The target was a pentatricopeptide repeat-containing protein from Mesangiospermae.

Target sequence: MVKKAGKEEHHLWKKRDSAGSGQKALNLVRIVSGLPNEKEAVYGALDKWTAWEAEFPLIATSKALRILGKRKHWIRVIQVAKWMLSKGQGMTMGTFDILLLAFDMDRRVEEAESLWNMILHTHTRSISKRLFSRMISLYCHHDLPDKIIEVFADMEELGVKPDEDTVRKVAHAFQKLGEEEKQKLVLKKYLTRWKYIHLKGERVRVKRDPWDE

Starting nanobody, numbered sequentially along the chain: QVQLVESGGGSVQAGGSLRLSCAASGSRSRILIAGWFRQAPGKEREGVAALNAFLDITYYANSVKGRFTVSLDNAKNTVYLQMNSLKPEDTALYYCAANFRIAFDRNIFRFMKYWGQGTQVTVSA

Predicted complex (target, then binder):
Amino acid sequence: MVKKAGKEEHHLWKKRDSAGSGQKALNLVRIVSGLPNEKEAVYGALDKWTAWEAEFPLIATSKALRILGKRKHWIRVIQVAKWMLSKGQGMTMGTFDILLLAFDMDRRVEEAESLWNMILHTHTRSISKRLFSRMISLYCHHDLPDKIIEVFADMEELGVKPDEDTVRKVAHAFQKLGEEEKQKLVLKKYLTRWKYIHLKGERVRVKRDPWDE
Amino acid sequence: QVQLVESGGGSVQAGGSLRLSCAASGSRSRILIAGWFRQAPGKEREGVAALNAFLDITYYANSVKGRFTVSLDNAKNTVYLQMNSLKPEDTALYYCAANFRIAFDRNIFRFMKYWGQGTQVTVSA
């Protein structure tokens, strides 16, 4: 008898929770920017900020994270994102992306790895190309080529197509590891490009090897 | 192959203090979830204190809040329980537990994967 007839209750939540979210986001940014860098102060202020909300203000909080990220306030990004996660909110690829970026920029590689491993085990088929690129960029920035190769192997196994920037970072990682044949193979596999040639007055698209440039 | 080894238990008079330690070995990963449980004779095991090292959050049973402090030394991969203002009711076998993976669930005590064998704490009147 524990089941509820929740159909009509789900109906009540169709309205967007975006009204005034820009102003709420700016208010959140102002609050955290004025606080000491103490977890208890930040979490306490954010709990107070949400105390009168009927629902967790996810849109406003996500906007605040973007603002803090644009301002490169990485410690504040980490604090707000961790607070969201502590409330059972922000288990989304967007929140994970900006949190990983903040860990990268604040040089918290071990924390980024811990988060990444959780994402791999619990969200395996939902991992976006952007998150794979984020981790490969993080490991590139911190000069960990063997870990770049490990992440890329998972990316390929899951069928996620890398962008050109990612492919070049992977190729560079193979070069640093002395894997010249694998370097050439990854470039050939992913960076084949089309070129146009003229046949009988018409443009025809043909493949071009990335080496030919 | 992961082992958790508690130390620091013993006998103390009411009002006294003890510090329990729990060293993790056999893992190359750092502790991310850790906690302390206790079981008095004839009672069910209860969670006493826990921490989520990723979120920087600690949790305490109401009966120990303000008197006990849980902490983690990542360099030593060791979790501690500082027990102050001890009462006879705190007498129990204290267990360490940990996990090397992140969890975001609010019931952190249910995410313990590895367990120690326990250390006795006895508080005399």

All structures and binding effects described here were computed, and confirming them would take experiments.

## Candidate 1: R101L

In the starting design, which served as the first reference, R101 of the binder's CDR3 lay against target H121 and formed a hydrogen bond with it. R101L ranked higher and became the new reference. Leucine lost the hydrogen bond but touched both H121 and target N117, suggesting that a compact nonpolar side chain suited this helical surface. Elsewhere, binder L32 met target S114, while binder L55 and I57 lost their interactions with target Y43.

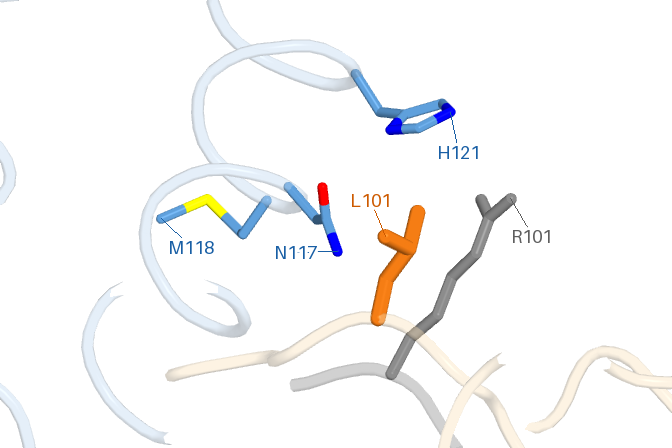
R101L beside target N117, M118 and H121, with the old side chain gray, the new one orange and target residues blue. In every panel, a dashed line is a polar contact in that particular model; the text counts only contacts that most of the models share.

## Candidate 2: L32Y

L32Y enlarged the CDR1 residue resting on target S114. The change was predicted to be neutral and was not kept. Tyrosine added a hydrogen bond to S114, but contacts elsewhere were both gained and lost, which may have left no net advantage.

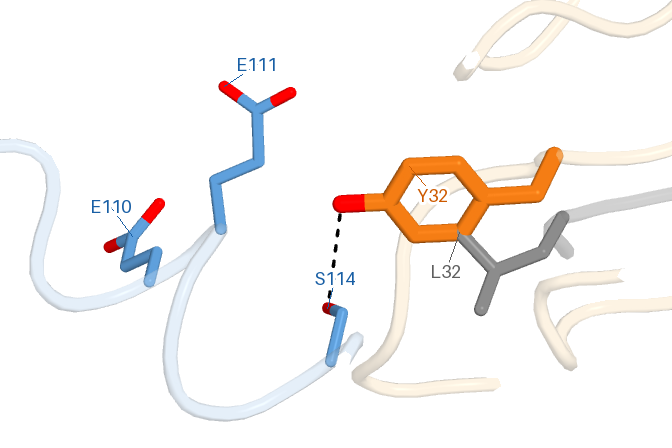
L32Y with target E110, E111 and S114.

## Candidate 3: D56Y

Binder D56, in CDR2, made a backbone hydrogen bond to target K39. With D56Y, the nanobody was predicted to bind far worse. The bond survived and the ring leaned against K39, so the contacts did not explain the decline.

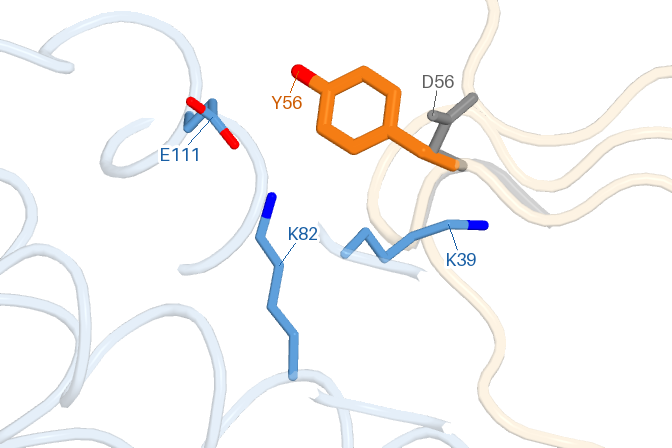
D56Y with target K39, K82 and E111.

## Candidate 4: L55E/F104L

Binder L55 touched target K82 and S86, while binder F104 sat among target L85, M91 and M118. L55E/F104L ranked far lower than the reference, and its position on the target could not be modelled reliably. Burying a carboxylate or removing an aromatic ring from a nonpolar patch could each have been responsible.

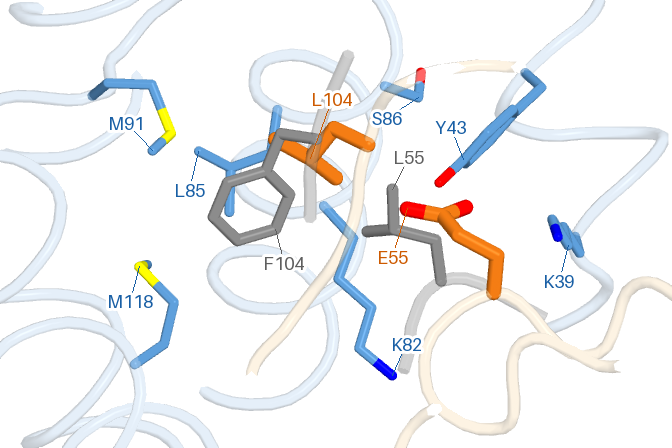
L55E/F104L with target K82, L85, S86, M91 and M118.

## Candidate 5: L32T/F104Q

L32T/F104Q put polar side chains at the binder positions facing target S114 and the target's L85, M91 and M118 cluster, respectively. The pair was predicted to be strongly deleterious, and no dependable complex emerged. An amide would be a poor partner for leucine and methionines, although the threonine may also have contributed.

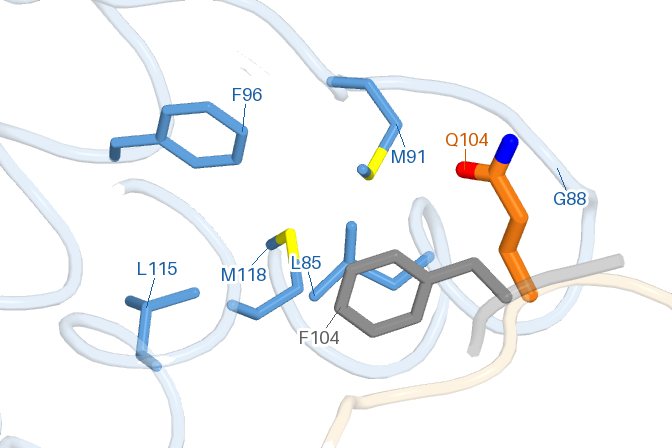
F104Q with target L85, M91, F96 and M118.

## Candidate 6: F54W/D56Q

F54 in CDR2 nestled against target K82, F103, E111 and L115. It made a backbone hydrogen bond to K82, as binder D56 did to target K39. F54W/D56Q was predicted to bind worse. Both bonds persisted, and tryptophan reached target L99 but left E111. Binder L55 lost contact with K82, while binder R106 gained polar links to target D47 and S86. The larger ring may have disturbed the loop's fit, but its effect was not separated from that of glutamine.

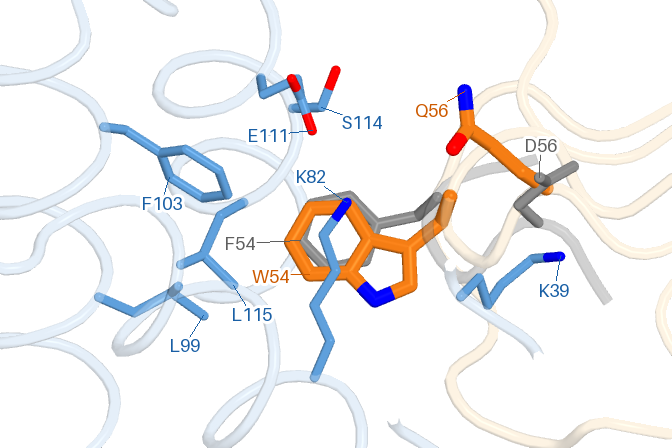
F54W/D56Q with target K39, K82, L99, F103 and L115.

## Candidate 7: L55N/R106Y

L55N/R106Y replaced the binder leucine lying against target K82 and S86, along with a CDR3 arginine that only grazed target S86 and K87. This candidate ranked much lower. Asparagine merely brushed target K39, Y43 and S86, tyrosine found no lasting partner, and binder F54 lost target L115. Looser nonpolar packing around CDR2 was a plausible cause, though neither change was tried alone.

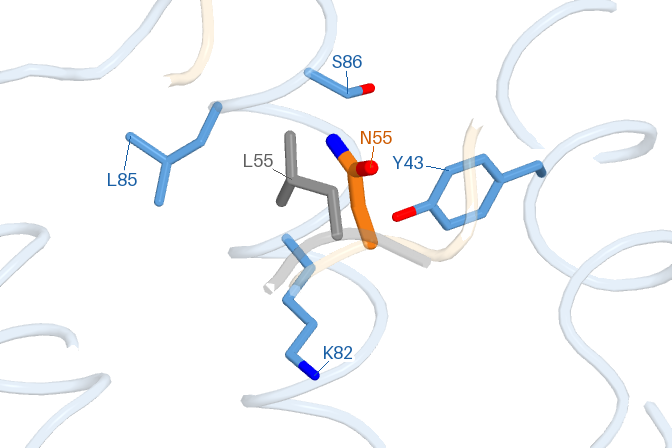
L55N with target Y43, K82, L85 and S86.

## Candidate 8: F54H/L55W

Binder F54 and L55 together covered target K82, S86, F103, E111 and L115. Changing both, in F54H/L55W, was predicted to be very harmful. The binding geometry was too uncertain to assign contacts. Histidine may have been too polar for the first site, or tryptophan too bulky for the second.

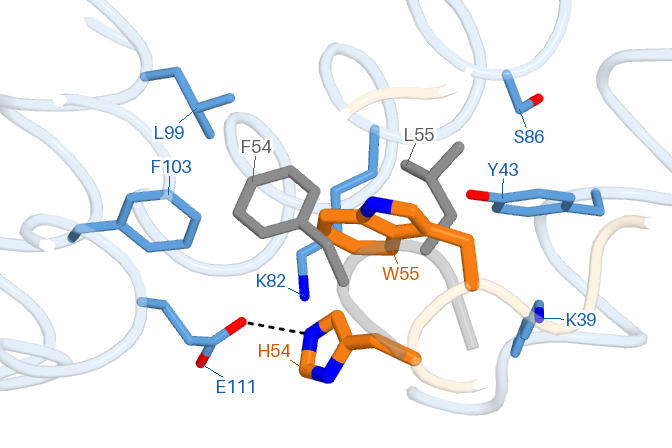
F54H/L55W with target Y43, K82, S86, L99 and F103.

## Candidate 9: I102W

I102 in CDR3 contacted target S114, L115 and M118. The I102W candidate ranked lower. Tryptophan formed a hydrogen bond to the S114 backbone and stayed against M118, but lost L115. Although CDR2 gained some contacts, binder F104 came away from target L85, M91 and M118. The indole probably displaced this neighbor, costing more than the new bond returned.

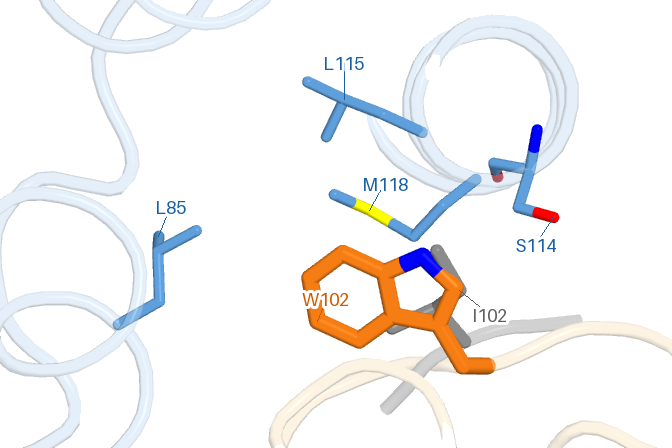
I102W with target L85, S114, L115 and M118.

## Candidate 10: R30S/F54V

R30 in CDR1 formed a salt bridge with target E110, and binder F54 occupied the site around target F103 and L115. R30S/F54V shortened both side chains and was predicted to bind far worse. No trustworthy arrangement of the two proteins was found. Valine may have left the aromatic site underfilled, with an unknown share of the cost coming from the loss of arginine.

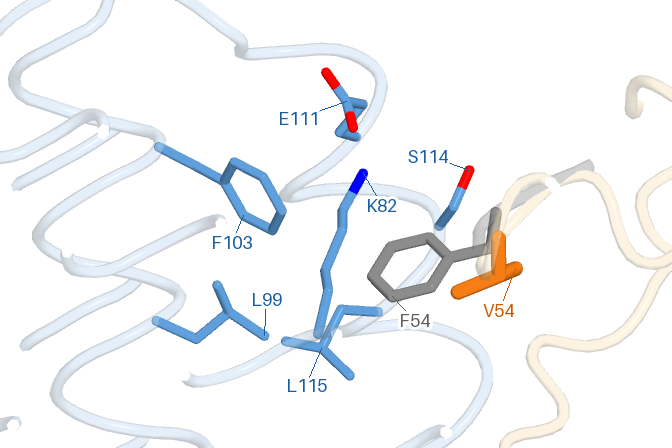
F54V, overlaid on the reference pose, with target K82, L99, F103 and L115.

## Candidate 11: R106L/F111A

R106L/F111A altered two CDR3 residues: R106 skimmed target S86 and K87, whereas F111 had no persistent target contact. The combination was predicted to be beneficial, and both changes joined R101L in the reference. L106 settled against K87, and binder L55 gained target L85, while A111 remained without a steady partner. Leucine may have matched the hydrocarbon stem of the lysine while removing repulsion between positive charges. An indirect effect of F111A on loop shape could not be excluded.

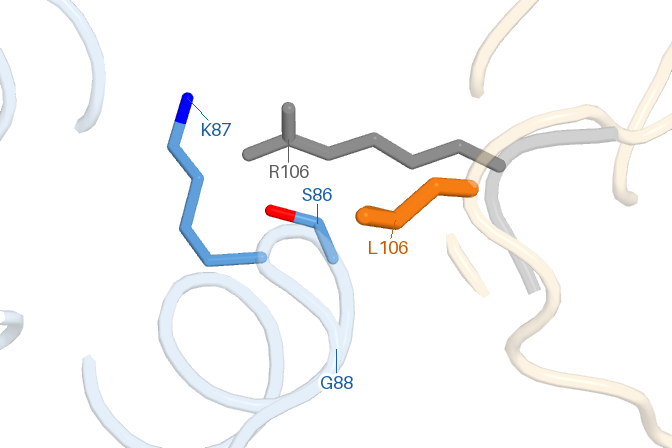
R106L with target S86, K87 and G88.

## Candidate 12: R30E

R30E reversed the charge of the binder residue paired with target E110. It ranked about level with the reference and was not adopted. The salt bridge gave way to two neighboring negative charges, and binder L55 lost target L85. Such tolerance suggested that the bridge contributed little, as often happens when water screens an ion pair.

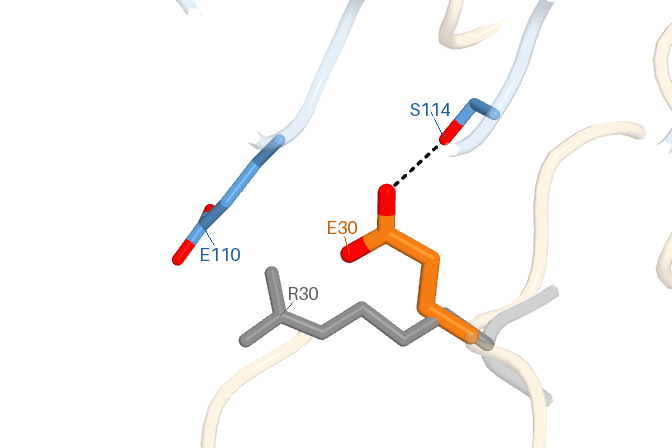
R30E with target E110 and S114.

## Candidate 13: L101Y/I102A

Binder L101 lay along target N117 and H121, and binder I102 along target S114, L115 and M118. L101Y/I102A was predicted to be harmless but offered no gain, so the reference stood. Tyrosine retained both partners, whereas alanine kept only M118. Either position 102 needed little bulk, or the larger neighbor compensated for its loss.

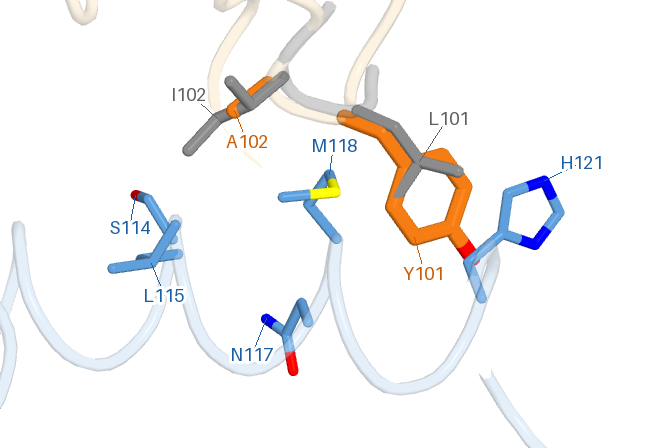
L101Y/I102A with target S114, L115, N117, M118 and H121.

## Candidate 14: L32I/L55R

L32I/L55R exchanged the binder leucine touching target S114 and the one touching target K82, L85 and S86. Predicted binding was far worse, and the model gave no reliable placement. Arginine would have brought positive charge near K82 and the nonpolar L85, making it a likelier cause than the conservative isoleucine, though an unproven one.

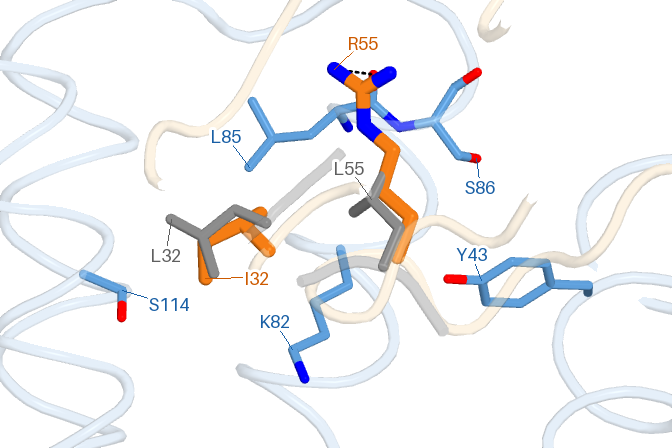
L32I/L55R with target K82, L85, S86 and S114.

## Candidate 15: L32Q/I102V

Binder L32 and I102 both met target S114, with I102 also reaching target L115 and M118. L32Q/I102V ranked higher and was carried forward as the reference. Glutamine formed a hydrogen bond to S114, and valine held S114 and M118 while releasing L115. Binder F54 gained target E111, and binder L106 gained target G88. Because tyrosine at position 32 had also bonded to S114 without benefit, the gain may have reflected the combined fit of the loops more than that bond alone.

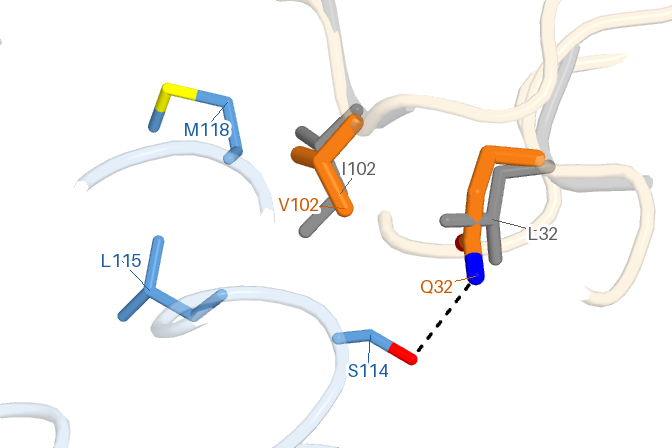
L32Q/I102V with target S114, L115 and M118.

## Candidate 16: D56K

Binder D56 still made its backbone hydrogen bond to target K39. The charge reversal D56K was predicted to be neutral, and aspartate was retained. Lysine preserved the bond, suggesting that charge mattered little here. Loss of the negative charge was therefore unlikely to explain the earlier result with D56Y.

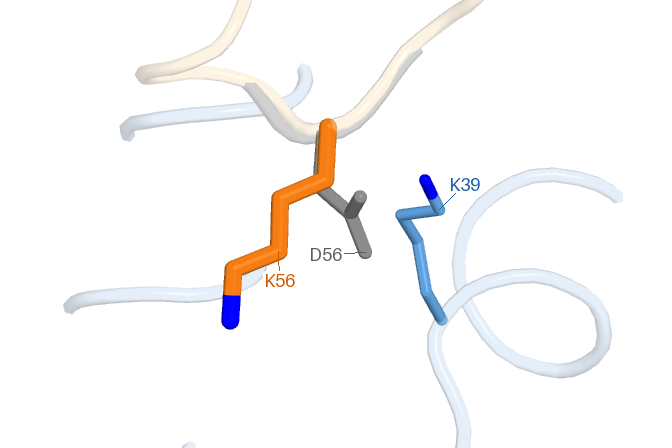
D56K with target K39.

## The final design and what the target favored

Candidate 15 was the best overall. It carried L32Q/R101L/I102V/R106L/F111A, ranked far higher than the starting nanobody, and had a confidently predicted interface.

Final sequence: QVQLVESGGGSVQAGGSLRLSCAASGSRSRIQIAGWFRQAPGKEREGVAALNAFLDITYYANSVKGRFTVSLDNAKNTVYLQMNSLKPEDTALYYCAANFLVAFDLNIFRAMKYWGQGTQVTVSA

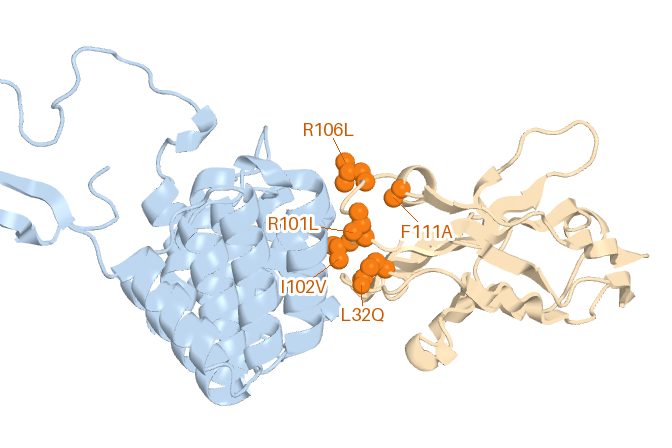
The final complex, with the target pale blue, the binder pale orange and side chains that differed from the start as orange spheres.

The predictions favored a largely nonpolar binder surface laid across the target's helices. At its center, binder F54 met target K82, L99, F103, E111 and L115; binder L55 met target K82, L85 and S86; and binder F104 met target L85, M91, F96 and M118. Every candidate that altered one of these two phenylalanines or the leucine ranked lower, although each such candidate carried two changes.

Around that center, the preferred binder had leucine at 101 against target N117 and H121, a small aliphatic residue at 102 against target M118, leucine at 106 beside target K87, and glutamine at 32 bonded to target S114. Of these, only the leucine at 101 was shown to help in isolation. Charge at binder positions 30 and 56 appeared to matter little. The predictions argued against tryptophan at 102 and tyrosine at 56 and, less directly, against polar, charged or bulky residues at 55 and replacement of either central phenylalanine.